The target is a MoaD/ThiS family protein from Streptomyces, possibly a single domain of it, and the binder is a nanobody.

Target sequence: MARVRIIVYPLTGGGGRRVRANGEILGRARSLGELLEFLRRAGLDPEDVDLRDPELFEWRGGGPDLWE

Starting nanobody: QVQLVQSGGGLVQAGGSLRLSCAASVRLSFLENMGWYRQAPGKQRELVADISIDGTTNYADSGKGRFTISRDNAKNTVYLQMNRLKPEDTAVYYCHARNLFLPSKQAWGQGTQVTVSS

Here is the predicted structure of the unmutated complex.
Amino acid sequence: MARVRIIVYPLTGGGGRRVRANGEILGRARSLGELLEFLRRAGLDPEDVDLRDPELFEWRGGGPDLWE
Amino acid sequence: QVQLVQSGGGLVQAGGSLRLSCAASVRLSFLENMGWYRQAPGKQRELVADISIDGTTNYADSGKGRFTISRDNAKNTVYLQMNRLKPEDTAVYYCHARNLFLPSKQAWGQGTQVTVSS
């Protein structure tokens, strides 16, 4: 199976960024903190995660510093 | 971190059956695979069975034809049905899972004793 990544979509007009993992929408994150909570729901300890690791994350329309 | 909570196990007569359960703290769609290992006294921990995210099952020869692995995605739970148990199946059974996104991250259940008396 191809390597599965967490996809963070561009900021939307209604605010926040959609987050998808393995074809499932985890939710809409409006801050880095909300993204980290979605990672915990995916079984990832935020302390073990490099947000800029291209093998783990695909950032669309801006990196981890863009939330508004 | 994925946490795995096991249930089932115990003492059973040879020829009997047991079902082991393992509930994951995350959706099974976030695990690359999940399954069971066992360790008898004085032996190395060995694979018994696993099931991959795509549903592919894999069985060790020692239990093939007698053991069946299955899953219930709604309950985030994997089951091992063990039939026609033999004294040689006596061991501590451990649930195991790999994280889909960081496969080097593995989780283990607390272990459950299965004892098969002759």

The site is a hydrophobic patch formed by target V4, I6, A21, A42 and L44, with the acidic E24 and D48 at its margins. The nanobody meets it with CDR1 and CDR3. Residues are numbered sequentially along each chain, not by an antibody scheme. All structures and effects here come from comparing computed predictions, not from measurement.

## Variant 1: N99F and L102N

Both swaps are in CDR3, where N99 hydrogen-bonds to the backbone of target A42 and G43, and L102 rests against target L44. Following these swaps, the binder is predicted to bind the target much more weakly than the starting design.

No reliable pose emerges, and neither swap is kept. Losing a hydrogen-bonding amide or a hydrophobic contact could each be responsible.

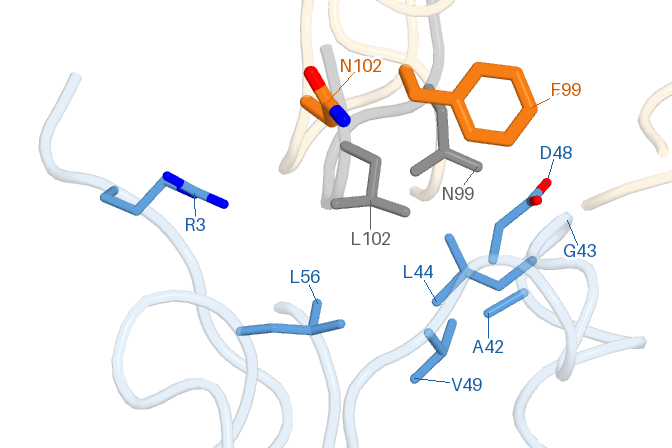
N99F and L102N laid onto the earlier design's pose, with old side chains gray, new ones orange, and target residues including A42, G43 and L44 blue. Only one of the repeated predictions is pictured each time, with dashes for its possible hydrogen bonds; the text counts only contacts that most of the models share.

## Variant 2: S29K and L100A

In CDR1, S29 hydrogen-bonds to target E24 and, through its backbone, to target N22. In CDR3, L100 lies against target V4 and N22. The predicted binding outcome, compared with the starting design, is a gain.

K29 keeps the backbone bond and forms a salt bridge with target E24. A100 still touches target V4 and adds a backbone-to-backbone hydrogen bond with it, perhaps because a smaller side chain lets the chains approach. Binder V26 now reaches target A42 and binder F101 reaches target L56, while binder N99 loses its bond to target A42. Either swap could drive the gain, and both carry forward.

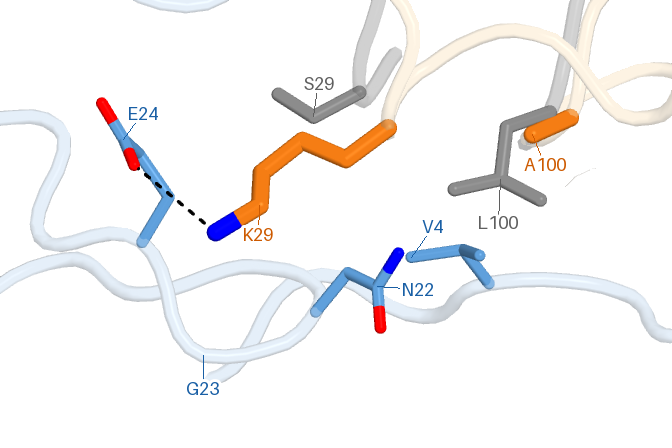
S29K and L100A with target V4, N22 and E24.

## Variant 3: E32I

E32 in CDR1 only grazes target M1 and A2. With E32I, predicted binding deteriorates relative to the best design so far.

Binder I32 and R98 both settle against target M1, but binder Q1 loses its backbone hydrogen bond to target D45. More contact with the target's N-terminus apparently does not pay, and E32 stays.

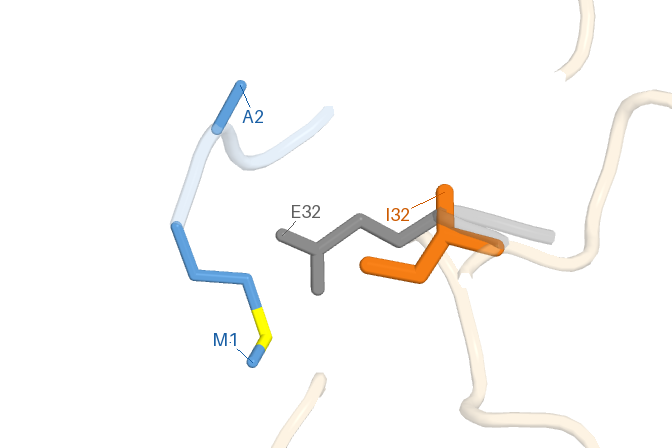
E32I beside target M1 and A2.

## Variant 4: F101I

F101 in CDR3 sits among target V4, I6, A21, A42, L44 and L56, with its backbone hydrogen-bonded to target R3. Following F101I, the binder is expected to bind more weakly than the best design so far.

Isoleucine keeps part of the patch but lets go of target R3, A42 and L56. Binder N99 gains contacts with target A42 and L44, while CDR1 loses links to target A21, N22 and E24. The smaller side chain probably underfills the pocket and shifts the loops.

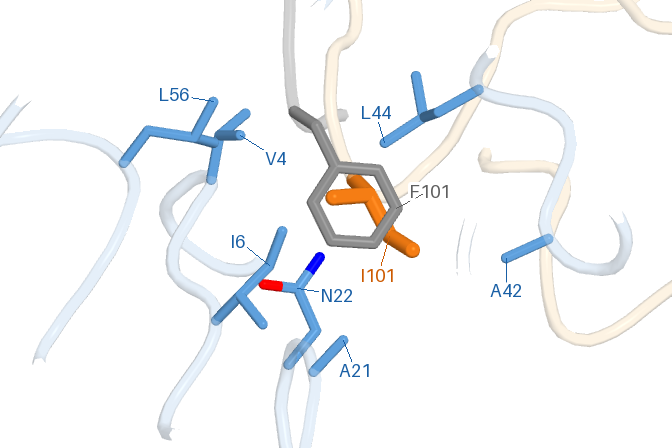
F101I among target V4, I6, A21, A42, L44 and L56.

## Variant 5: K29Y

Binder K29 pairs with target E24 and makes a backbone hydrogen bond to target N22. The modelled binding outcome for K29Y, set against the best design so far, is a loss.

Tyrosine leans on target E24 with neither the salt bridge nor the backbone bond, and binder Q1, V26 and F30 also lose contacts. The charge pair may help hold CDR1 in place.

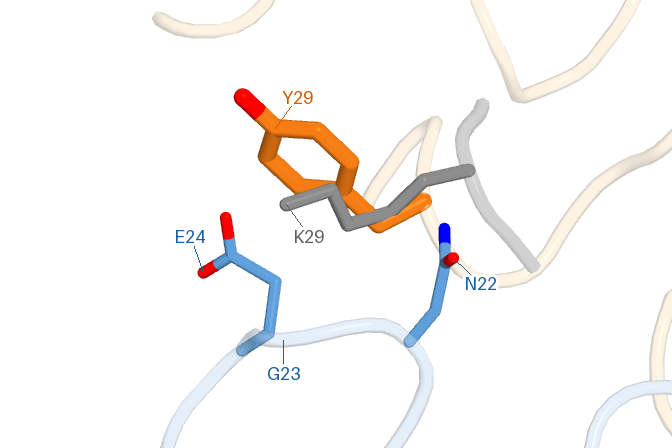
K29Y with target N22, G23 and E24.

## Variant 6: L102I

L102 in CDR3 lies against target L44 and D48. With L102I, computed binding improves relative to the best design so far.

Isoleucine touches the same residues, so the contacts do not explain the gain. Branching nearer the backbone may suit the loop's shape. The swap carries forward.

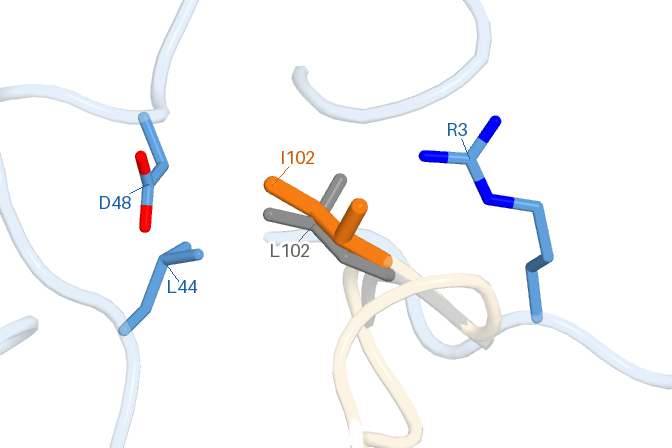
L102I with target R3, L44 and D48.

## Variant 7: I102N

The binder's new I102 covers target L44 and D48. Following I102N, the binder is predicted to bind far more weakly than the best design so far.

Asparagine hardly reaches target L44, and binder K105 no longer packs against target D48. A polar amide is likely a poor partner for the target's leucine. This suggests that N102 also contributes to the result of variant 1.

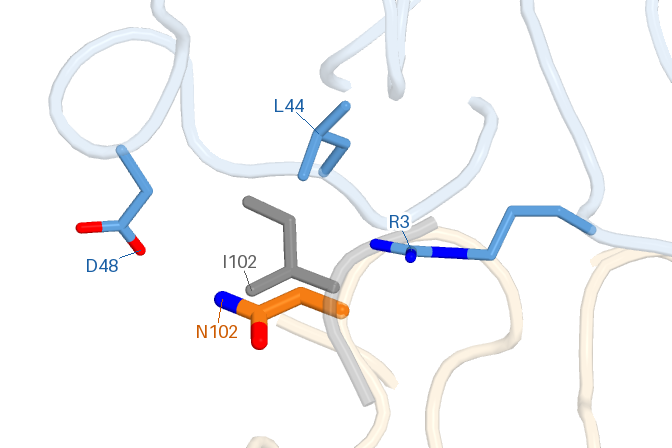
I102N with target R3, L44 and D48.

## Variant 8: R27K and F30L

In CDR1, R27 forms a salt bridge with target E24, and F30 spans target A21, E24, L26 and A42. The predicted binding outcome for this pair, compared with the best design so far, is a large loss.

The binder cannot be placed with confidence. The swaps preserve charge and hydrophobicity, so side-chain shape probably matters, though their effects cannot be separated.

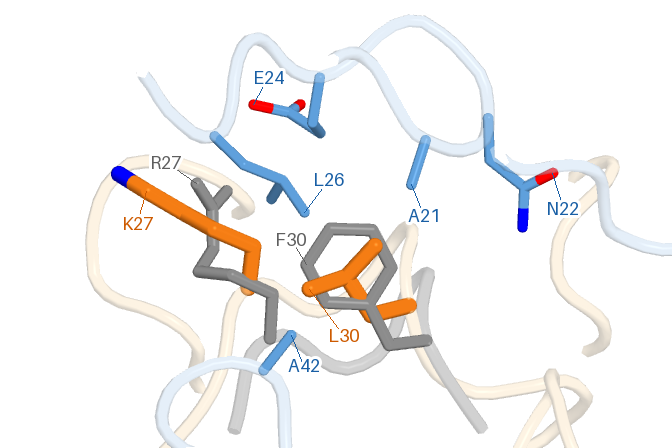
R27K and F30L with target A21, E24, L26 and A42.

## Variant 9: V26E

V26 in CDR1 rests on target A42. With V26E, modelled binding deteriorates sharply relative to the best design so far.

There is no dependable pose to inspect. Plausibly, glutamate puts a negative charge against a nonpolar side chain and the backbone carbonyls at the end of a target helix.

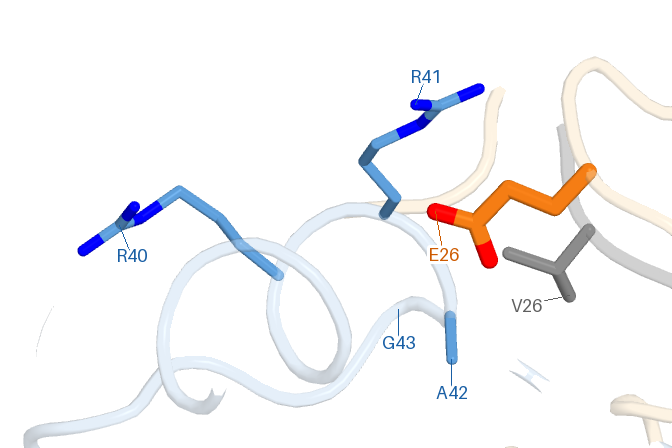
V26E near target R40, R41, A42 and G43.

## Variant 10: F101A

The ring of binder F101 fills the hydrophobic patch, including target V4, I6 and L44. Following F101A, the binder is expected to bind much more weakly than the best design so far.

The pose becomes uncertain. Alongside variant 4, this suggests a need for bulk: isoleucine replaces part of the ring's volume, and alanine almost none.

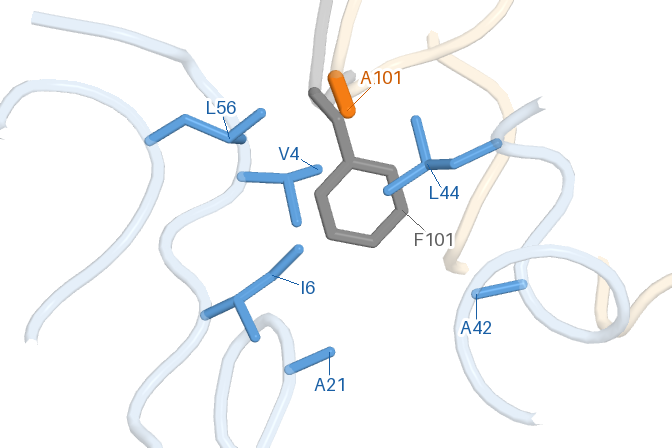
F101A among target V4, I6, A21, A42, L44 and L56.

## Variant 11: E32D and Q106G

In the best design so far, E32 of CDR1 lies against target M1, while Q106 of CDR3 has no lasting contact with the target. The computed binding outcome for the pair, with that design as the point of comparison, is a gain.

The shorter D32 only brushes target M1, and G106 makes no steady contact either. No new interaction explains the result, though either swap might ease a loop's conformation. Both carry forward.

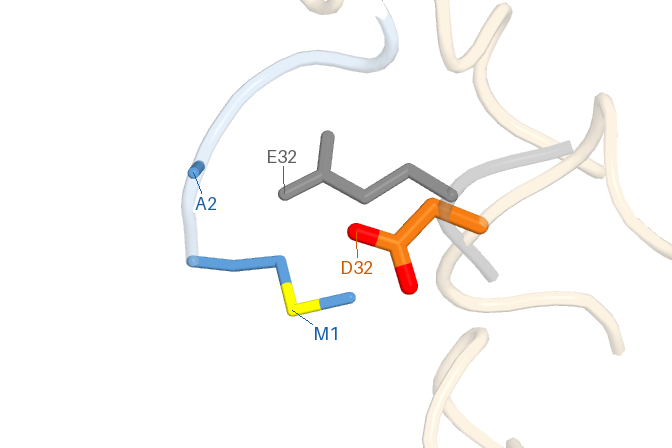
E32D beside target M1 and A2.

## Variant 12: R27I and N99D

Binder R27 now only skims target E24, and binder N99 hydrogen-bonds to the backbone of target G43. With these swaps, predicted binding deteriorates greatly relative to the best design so far.

No trustworthy pose results. Aspartate resembles asparagine in shape but cannot donate a hydrogen bond to a backbone carbonyl, which may be the cause. Removing a positive charge near target E24 could also matter.

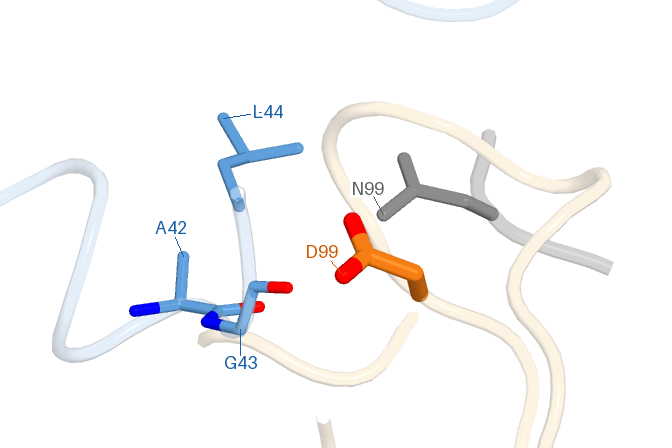
N99D with target A42, G43 and L44.

## Variant 13: N99R and F101L

In CDR3, N99 bonds to the backbone of target G43, and F101 occupies the hydrophobic patch. Following these swaps, the binder is predicted to bind far more weakly than the best design so far.

The complex is too uncertain to show new contacts. Arginine may be too long for its place and leucine too small for the pocket, but neither is tested alone.

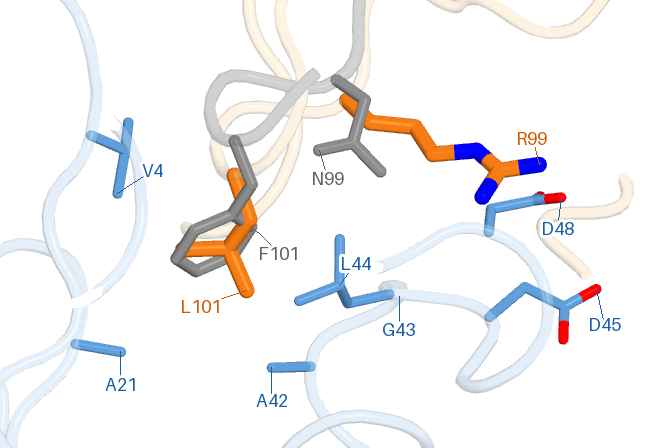
N99R and F101L with target V4, A21, A42, G43 and L44.

## Variant 14: R27Y and A100V

Binder R27 has only marginal contact with target E24. Binder A100 touches target V4 and bonds to it backbone to backbone. The modelled binding outcome, against the best design so far, is a heavy loss.

Y27 lies on target E24, and V100 still touches target V4 but without the hydrogen bond. Binder F30 picks up target N22, while binder I102 leaves target D48. Leucine at binder position 100 also lacks the bond, so larger side chains may hold the backbones apart, although R27Y could share the blame.

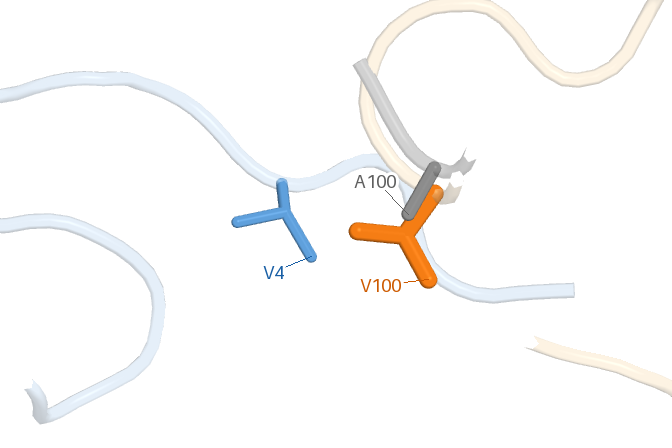
A100V against target V4.

## Variant 15: K29I

Binder K29 lies along target E24, forms a salt bridge with it and makes a backbone bond to target N22. With K29I, expected binding deteriorates steeply relative to the best design so far.

Isoleucine keeps the packing and the backbone bond, losing only the salt bridge. As in variant 5, this points to the value of the positive charge.

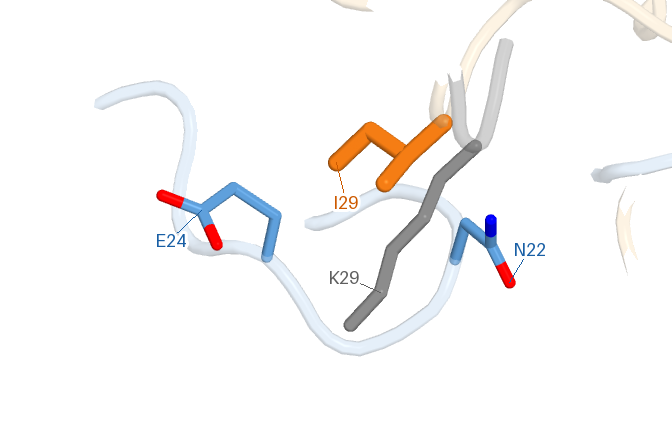
K29I with target N22 and E24.

## Variant 16: I53K

I53 in CDR2 makes glancing contact with target V4 and N22. Following I53K, the binder is predicted to bind much more weakly than the best design so far.

Lysine presses against target V4, so lost contact does not explain the drop. The likely cost is an unpaired charge beside a hydrophobic surface.

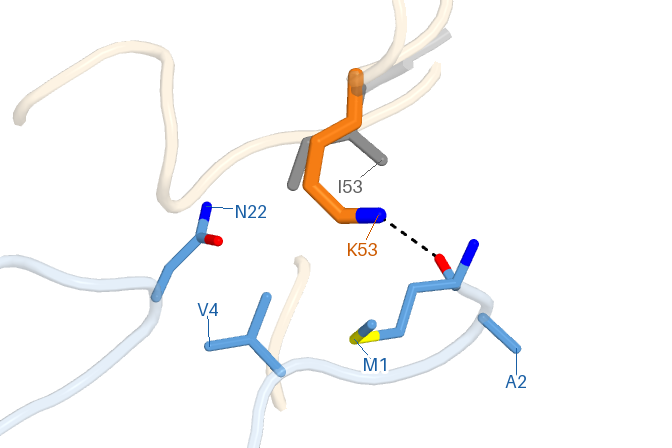
I53K with target M1, A2, V4 and N22.

## Variant 17: I53F and N99W

Binder I53 sits just within reach of target V4 and N22, and binder N99 bonds to the backbone of target G43. The computed binding outcome for these swaps, compared with the best design so far, is a large loss.

The binder finds no convincing placement. Either aromatic ring could crowd the interface, and tryptophan also removes the amide that bonds to the target's backbone.

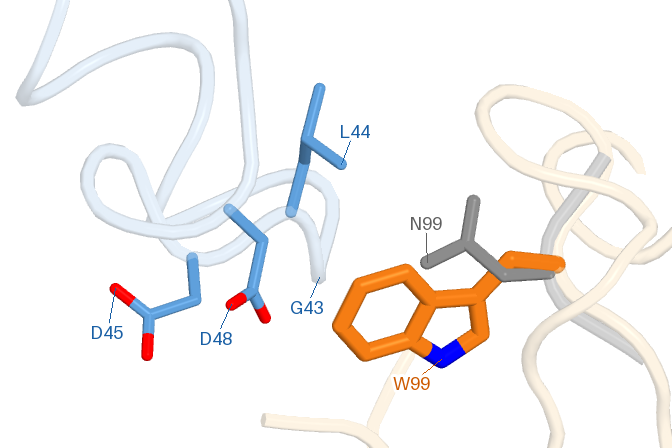
N99W with target G43, L44, D45 and D48.

## The final design and what the target wants

The best design overall is variant 11, which carries S29K, E32D, L100A, L102I and Q106G. It has a confidently modelled interface and is predicted to bind far more strongly than the starting nanobody.

Final sequence: QVQLVQSGGGLVQAGGSLRLSCAASVRLKFLDNMGWYRQAPGKQRELVADISIDGTTNYADSGKGRFTISRDNAKNTVYLQMNRLKPEDTAVYYCHARNAFIPSKGAWGQGTQVTVSS

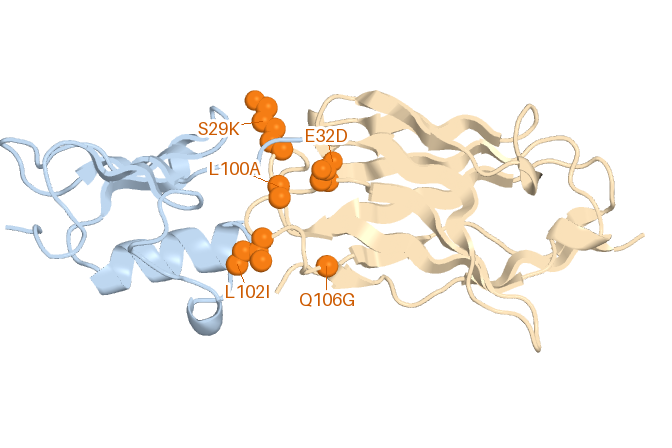
The whole final complex, with the target pale blue, the binder pale orange and side chains that differ from the start as orange spheres.

The predictions favor a hydrophobic center built on CDR3. Binder position 101 wants phenylalanine to fill the patch around target V4, I6 and L44, and position 102 wants a hydrophobic side chain over target L44, with isoleucine ahead of leucine. Beside them, the binder's small A100 and polar N99 bond to the backbone of target V4 and G43 respectively, while binder V26 and F30 extend the nonpolar contact over target A42. The evidence for binder positions 30, 99 and 100 comes only from paired swaps and is less certain.

At the margins, the predictions favor positive charges facing the target's acids: binder K29 with target E24, and the untested binder K105 with target D48. Binder D32 and G106 are favored together, for reasons the contacts do not reveal. The changes to avoid in the binder are shrinking F101, removing the charge at 29, putting a charge at 26 or 53, making 102 polar, placing isoleucine at 32 and, probably, adding bulk at 99 or 100.